# Mutating a minibinder against the RIMS2 PDZ domain

The surface this binder covers combines β-strands, neighbouring helices and the loops between them, with hydrophobic side chains lying close to charged ones. It belongs to the PDZ domain of human regulating synaptic membrane exocytosis protein 2 (RIMS2). All structures and binding changes here come from computation, not measurement.

Target sequence: DGSVPRDSGAMLGLKVVGGKMTESGRLCAFITKVKKGSLADTVGHLRPGDEVLEWNGRLLQGATFEEVYNIILESKPEPQVELVVSR

Starting minibinder, 77 residues: PPPPDVPAAHPLVGAVLLVDERGRKAVVFFSPAEVIRRLRELVREAGLREGERAPEAAVREVLRRVREFRRALAAAQ

Here is the predicted structure of the unmutated complex.
């Protein structure tokens, strides 16, 4: 269609960056920003620095920046997004 | 400037939070319609309350069912 869907992404309210090397030598994905008032903030209580372990059942540990970006991008057509997060 | 936001294309209208005994969180974001009631029923049937700590096995079972539900939704497309 001709719609411009940029605004629909704002409802999730997260920035996630993968491919970050930790002290343990693992590549990990972390939340870097949570939009105030978003579902991630108000229901999930997610905060910058939280590690994202899974995104829609896909493991993010060991994944590069580009791999994590693509996993998240592939989930855009899904009507449901599920995260597993560790503090 | 920082890296771009991780995009989410769906108009997500609700979320459910599950927490295991270690404090790990499973956050399920979903679009509206038929999904909300079903997901909250799964949580209730497992004896869990959203946002309260629960045995890891119980949280994992609900998450398994949630993933099953997501796959069924995707297959219906």
């Amino acid at each position: 269609d001709g719609s411009v869907p940029r605004d629909s992404g704002a409802m999730l309210g997260l920035k996630v960056v993968g491919g970050k090397m930790t002290e343990s030598g693992r590549l990990c994905a972390f939340i870097t920003k949570v939009k105030k008032g978003s579902l991630a903030d108000t229901v999930g209580h997610l905060r910058p620095g939280d590690e994202v372990l899974e995104w829609n059942g896909r493991l993010l540990q060991g994944a590069t920046f580009e791999e994590v970006y693509n996993i998240i991008l592939e989930s855009k057509p899904e009507p449901q997004v599920e995260l597993v997060v560790s503090r | 400037p920082p890296p771009p936001d991780v995009p989410a294309a769906h108009p997500l209208v609700g979320a459910v939070l599950l927490v295991d005994e270690r404090g790990r969180k499973a956050v399920v974001f979903f679009s509206p319609a038929e999904v909300i009631r079903r997901l909250r029923e799964l949580v209730r049937e497992a004896g869990l309350r959203e946002g309260e700590r629960a045995p890891e096995a119980a949280v994992r079972e609900v998450l398994r069912r949630v993933r099953e539900f997501r796959r069924a939704l995707a297959a219906a497309q």

At the start, the binder's N-terminal loop lies against target K15, I72 and K76 to P79. Its first strand places A15 against target L39 and V43, and its second helix offers R67 and R70 to target E82. Each step mutates the current lead, the best design so far.

## Step 1: A9W

The mutation is A9W, and the predicted hold on the target is neither tighter nor looser. Alanine in this binder loop rests against target K76, whereas tryptophan reaches target M11, L12, L39 and P79 as the binder repositions. A longer set of hydrophobic contacts need not mean a better interface, and the mutation is dropped.

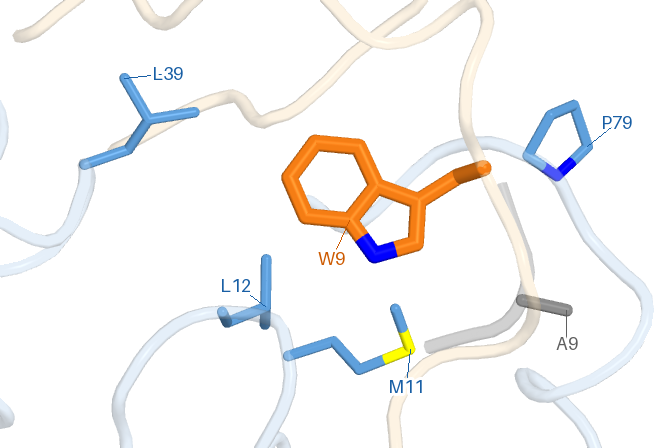
A9W near target M11, L12, L39 and P79, with the old binder overlaid on the new pose, the old side chain gray, the new one orange and target residues blue. Throughout, dashed lines are the polar contacts of just the one model drawn; the text counts only contacts that most of the models share.

## Step 2: A15V+K25N

With A15V+K25N, predicted binding comes out about equal to the current lead's. In the first strand, valine gives up alanine's contact with target L39 and only grazes V43. In the second, lysine has just a glancing contact with target V85, while asparagine hydrogen-bonds to target S86. Loss and gain may cancel in the shifted pose. Neither mutation is kept.

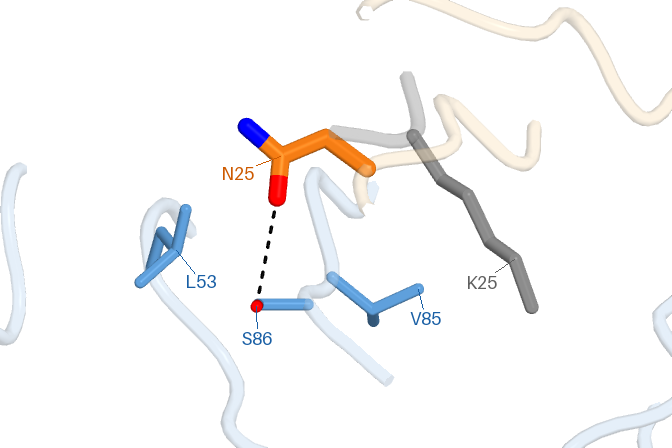
K25N near target L53, V85 and S86, with the old binder overlaid on the new pose.

## Step 3: A26F

There is reason to expect that A26F makes binding much stronger. Alanine in the second strand scarcely reaches target L83 and V84, but phenylalanine settles against V84. The binder shifts, bringing its V28 onto target E82 and losing the salt bridge from its R67 to target E54. The ring plausibly buries hydrophobic surface that a methyl group leaves open. This design becomes the current lead.

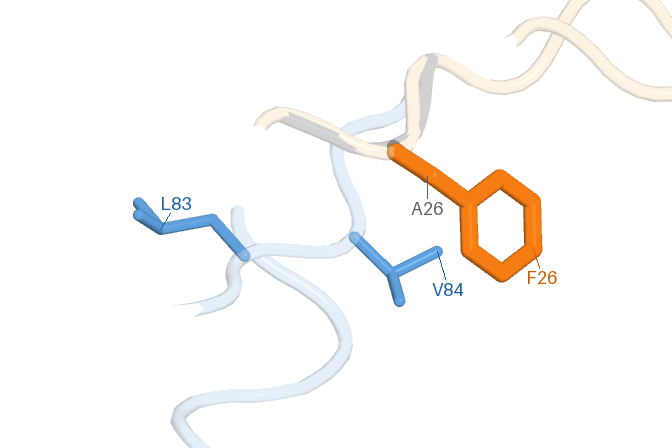
A26F beside target L83 and V84.

## Step 4: A8P+V28Y

A8P+V28Y appears to impair modelled binding, though the result is uncertain. Binder A8 has no lasting target contact, and proline only brushes target A10, K76 and E78. Second-strand position 28 meets target Q80 and E82 with either side chain. Proline may restrict the loop unfavorably, but this pair cannot separate the two effects. Both are discarded.

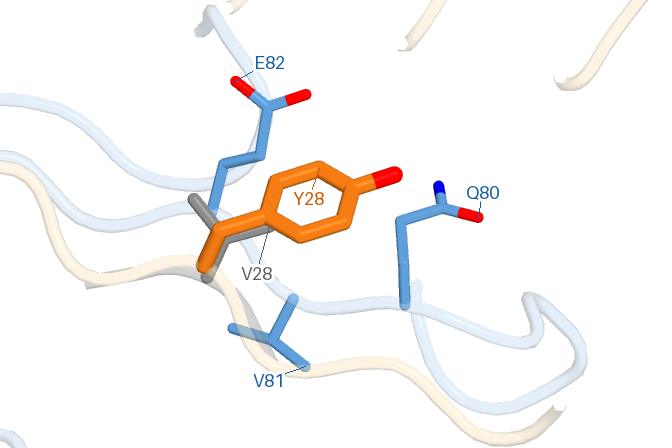
V28Y beside target Q80, V81 and E82.

## Step 5: F69Y

Introduced into the current lead, F69Y produces no net change in predicted binding. Neither ring at this second-helix position steadily engages the target, so the added hydroxyl has no evident partner there. The pose shifts and trades contacts elsewhere, and the current lead stands.

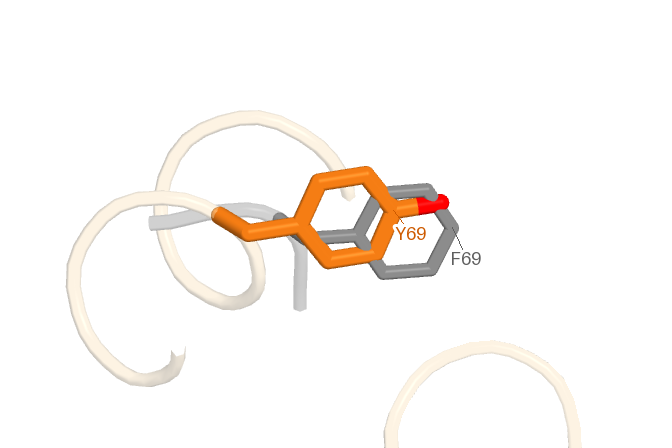
F69Y, with no target residue near enough to draw.

## Step 6: S31A

The mutation is S31A, and the computed grip stays about the same. This loop residue, just past the second strand, forms a main-chain hydrogen bond with target P79. Alanine preserves that bond, which needs no particular side chain, and also nestles against the proline. Other contacts rearrange as the binder moves. Serine stays.

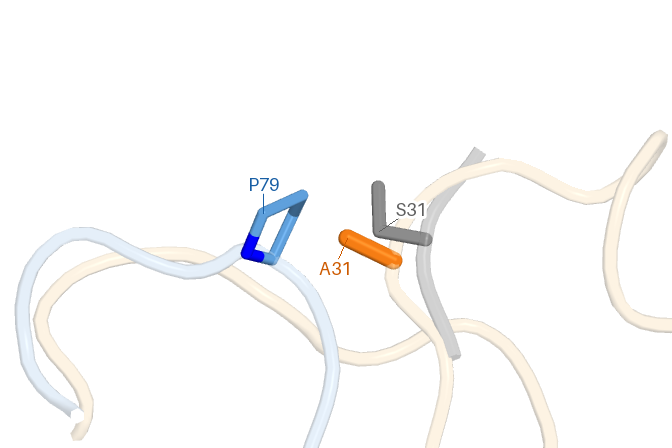
S31A beside target P79.

## Step 7: K25W

With K25W, predicted binding comes out far weaker than for the current lead. Binder K25 now hydrogen-bonds to the backbone of target H45 and pairs its main chain with target V85. The mutant cannot be placed reliably on the target, so there are no new contacts to explain the size of the loss. Lysine is retained.

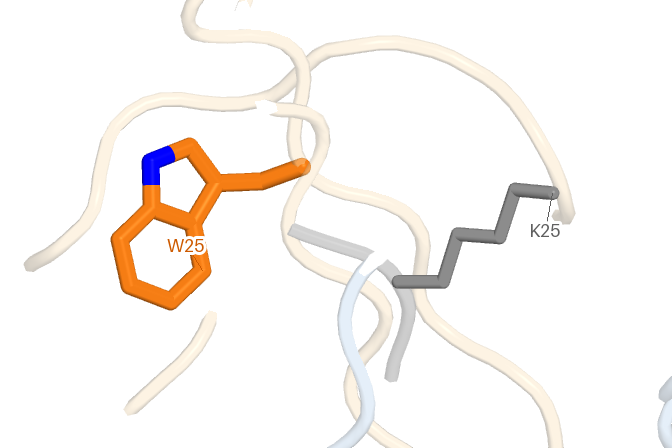
K25W, with the old binder overlaid on the new pose and no target residue near enough to draw.

## Step 8: P32D

There is reason to expect that P32D strengthens binding. Neither residue at this loop position holds a target contact, but the adjacent binder S31 gains packing against target P79 and another hydrogen bond to its backbone. Removing the rigid proline may let the loop position its serine better. P32D is carried forward.

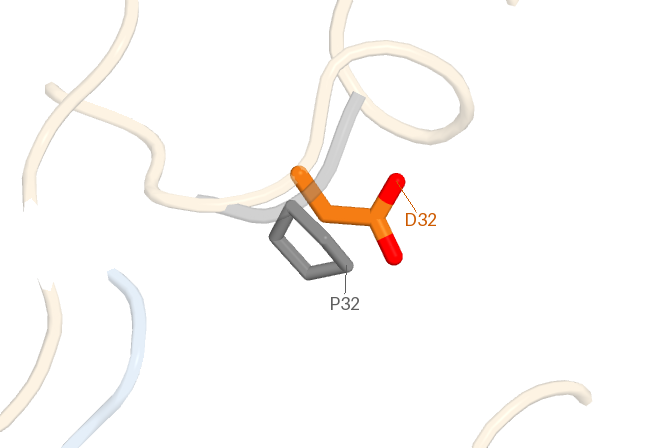
P32D, with no target residue near enough to draw.

## Step 9: V28Y+V43A

V28Y+V43A appears to have no effect on modelled binding. Tyrosine lies against target Q80 and E82 just as valine does, and binder position 43, in the first helix, has no steady target partner before or after. Neither mutation is adopted.

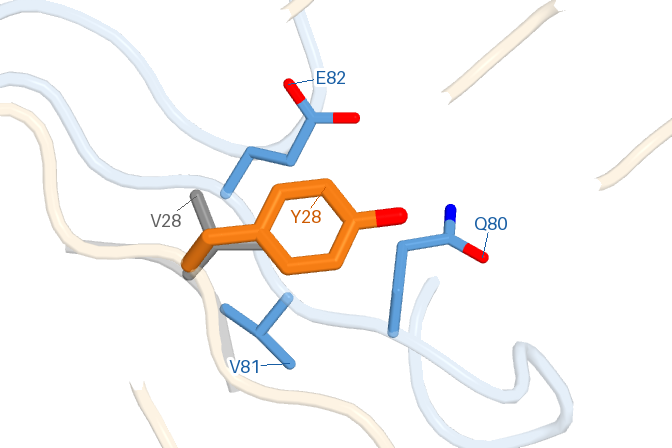
V28Y beside target Q80, V81 and E82.

## Step 10: V28Y

Introduced alone into the current lead, V28Y produces no net change in computed binding and is set aside. The pose moves, yet the residue's partners remain target Q80 and E82, polar side chains that seem to offer a larger ring no advantage. This casts suspicion on A8P in step 4, although that step starts from a different lead.

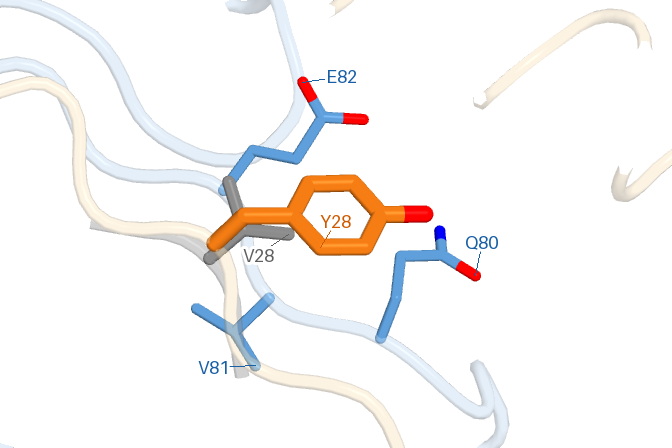
V28Y with target Q80, V81 and E82.

## Step 11: F30S+F69Y

The mutations are F30S+F69Y, and the predicted hold is tighter. At the end of the second strand, serine keeps phenylalanine's contact with target Q80, while binder position 69 still lacks a stable partner. The contacts do not explain the gain, though a small polar residue may suit the glutamine better. Step 5 hints that F69Y does little by itself, but F30S is not tested alone, so the credit belongs to the pair. Both join the current lead.

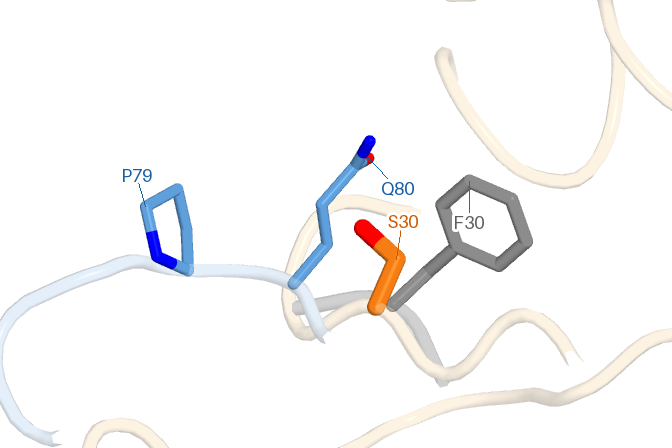
F30S beside target P79 and Q80.

## Step 12: A9I

With A9I, modelled binding comes out level with the current lead. Alanine now touches target M11, and isoleucine extends to target L12 and V81 as well. As with tryptophan, extra hydrophobic reach brings no benefit, perhaps because settling a flexible loop has a cost. Alanine stays.

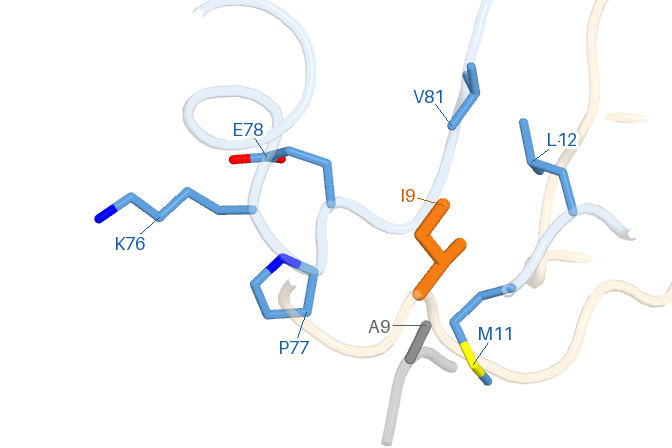
A9I among target M11, L12, K76, P77, E78 and V81.

## Step 13: V13A

V13A is expected to make binding neither stronger nor weaker. This first-strand valine only skims target L39, and alanine loses that contact as the pose shifts. So marginal a contact probably contributes little. The current lead is unchanged.

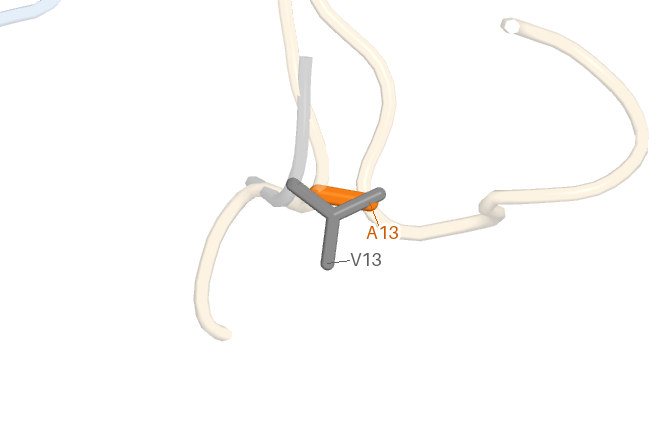
V13A, with no target residue near enough to draw.

## Step 14: K25W

K25W, applied to the current lead, appears to impair predicted binding. This time tryptophan can be placed: it lies against target G44, H45 and R87 and keeps the main-chain bond to V85. However, lysine's hydrogen bond to the backbone of target H45 is gone, and the added packing seemingly fails to compensate. The mutation is rejected.

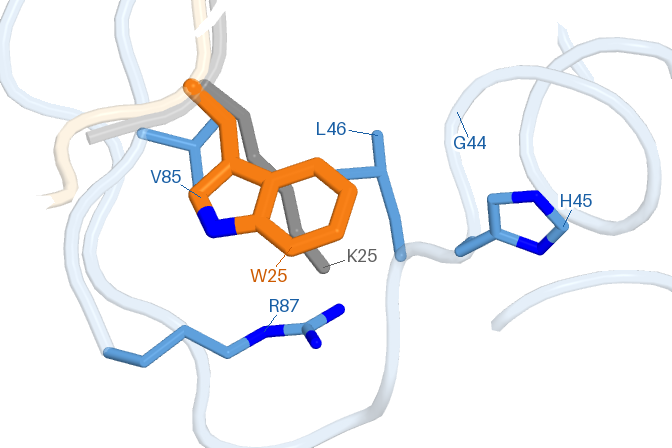
K25W among target G44, H45, L46, V85 and R87.

## Step 15: V27I

Introduced into the current lead, V27I produces no net change in predicted binding. Both second-strand residues touch target G44 and share a backbone hydrogen bond with target L83. Isoleucine also reaches target L46, but binder F29 loses its packing against target V81, which may offset that gain. Valine stays.

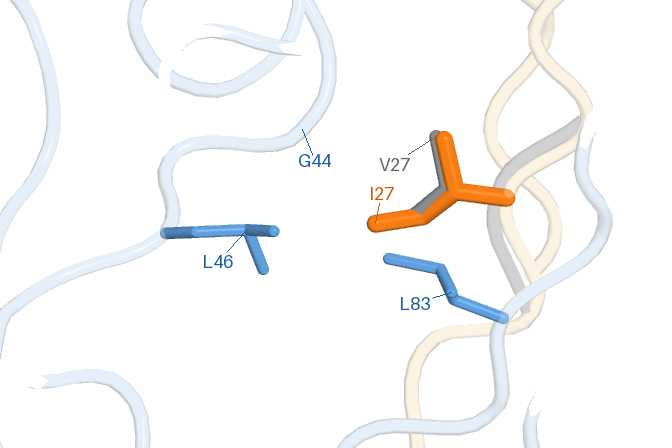
V27I beside target G44, L46 and L83.

## The design with A26F+F30S+P32D+F69Y

The best design is the one from step 11, which is predicted to bind far better than the start and has a confidently modelled interface.

Final sequence: PPPPDVPAAHPLVGAVLLVDERGRKFVVFSSDAEVIRRLRELVREAGLREGERAPEAAVREVLRRVREYRRALAAAQ

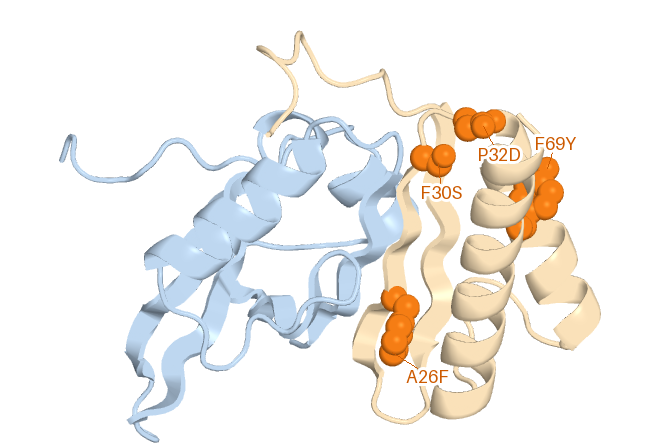
The final complex, with the target pale blue, the binder pale orange and the side chains changed by A26F+F30S+P32D+F69Y as orange spheres.

## What this target wants

The predictions favor a binder whose second strand pairs with the target's, through backbone bonds from binder K25, V27, F29 and S31 to target V85, L83, V81 and P79, respectively. Hydrophobic side chains fill out this frame. Binder F26 covers target V84 and brings the largest predicted gain, while binder F29 sits among target L12, L39, A40, V81 and L83. Binder L12 and A15 add contacts around target L39.

Polar partners complete the modelled interface: binder R60 and R67 form salt bridges with target E54 and E82, and binder R70 hydrogen-bonds to target Q80. These arginines and F29 are never mutated, so their roles rest on the structure alone.

The predictions also favor keeping lysine at binder position 25, placing aspartate instead of proline at 32, and combining serine at 30 with tyrosine at 69. They argue against tryptophan at 25 and, tentatively, proline at 8, and they give no reward for extra bulk at 9, 27 or 28.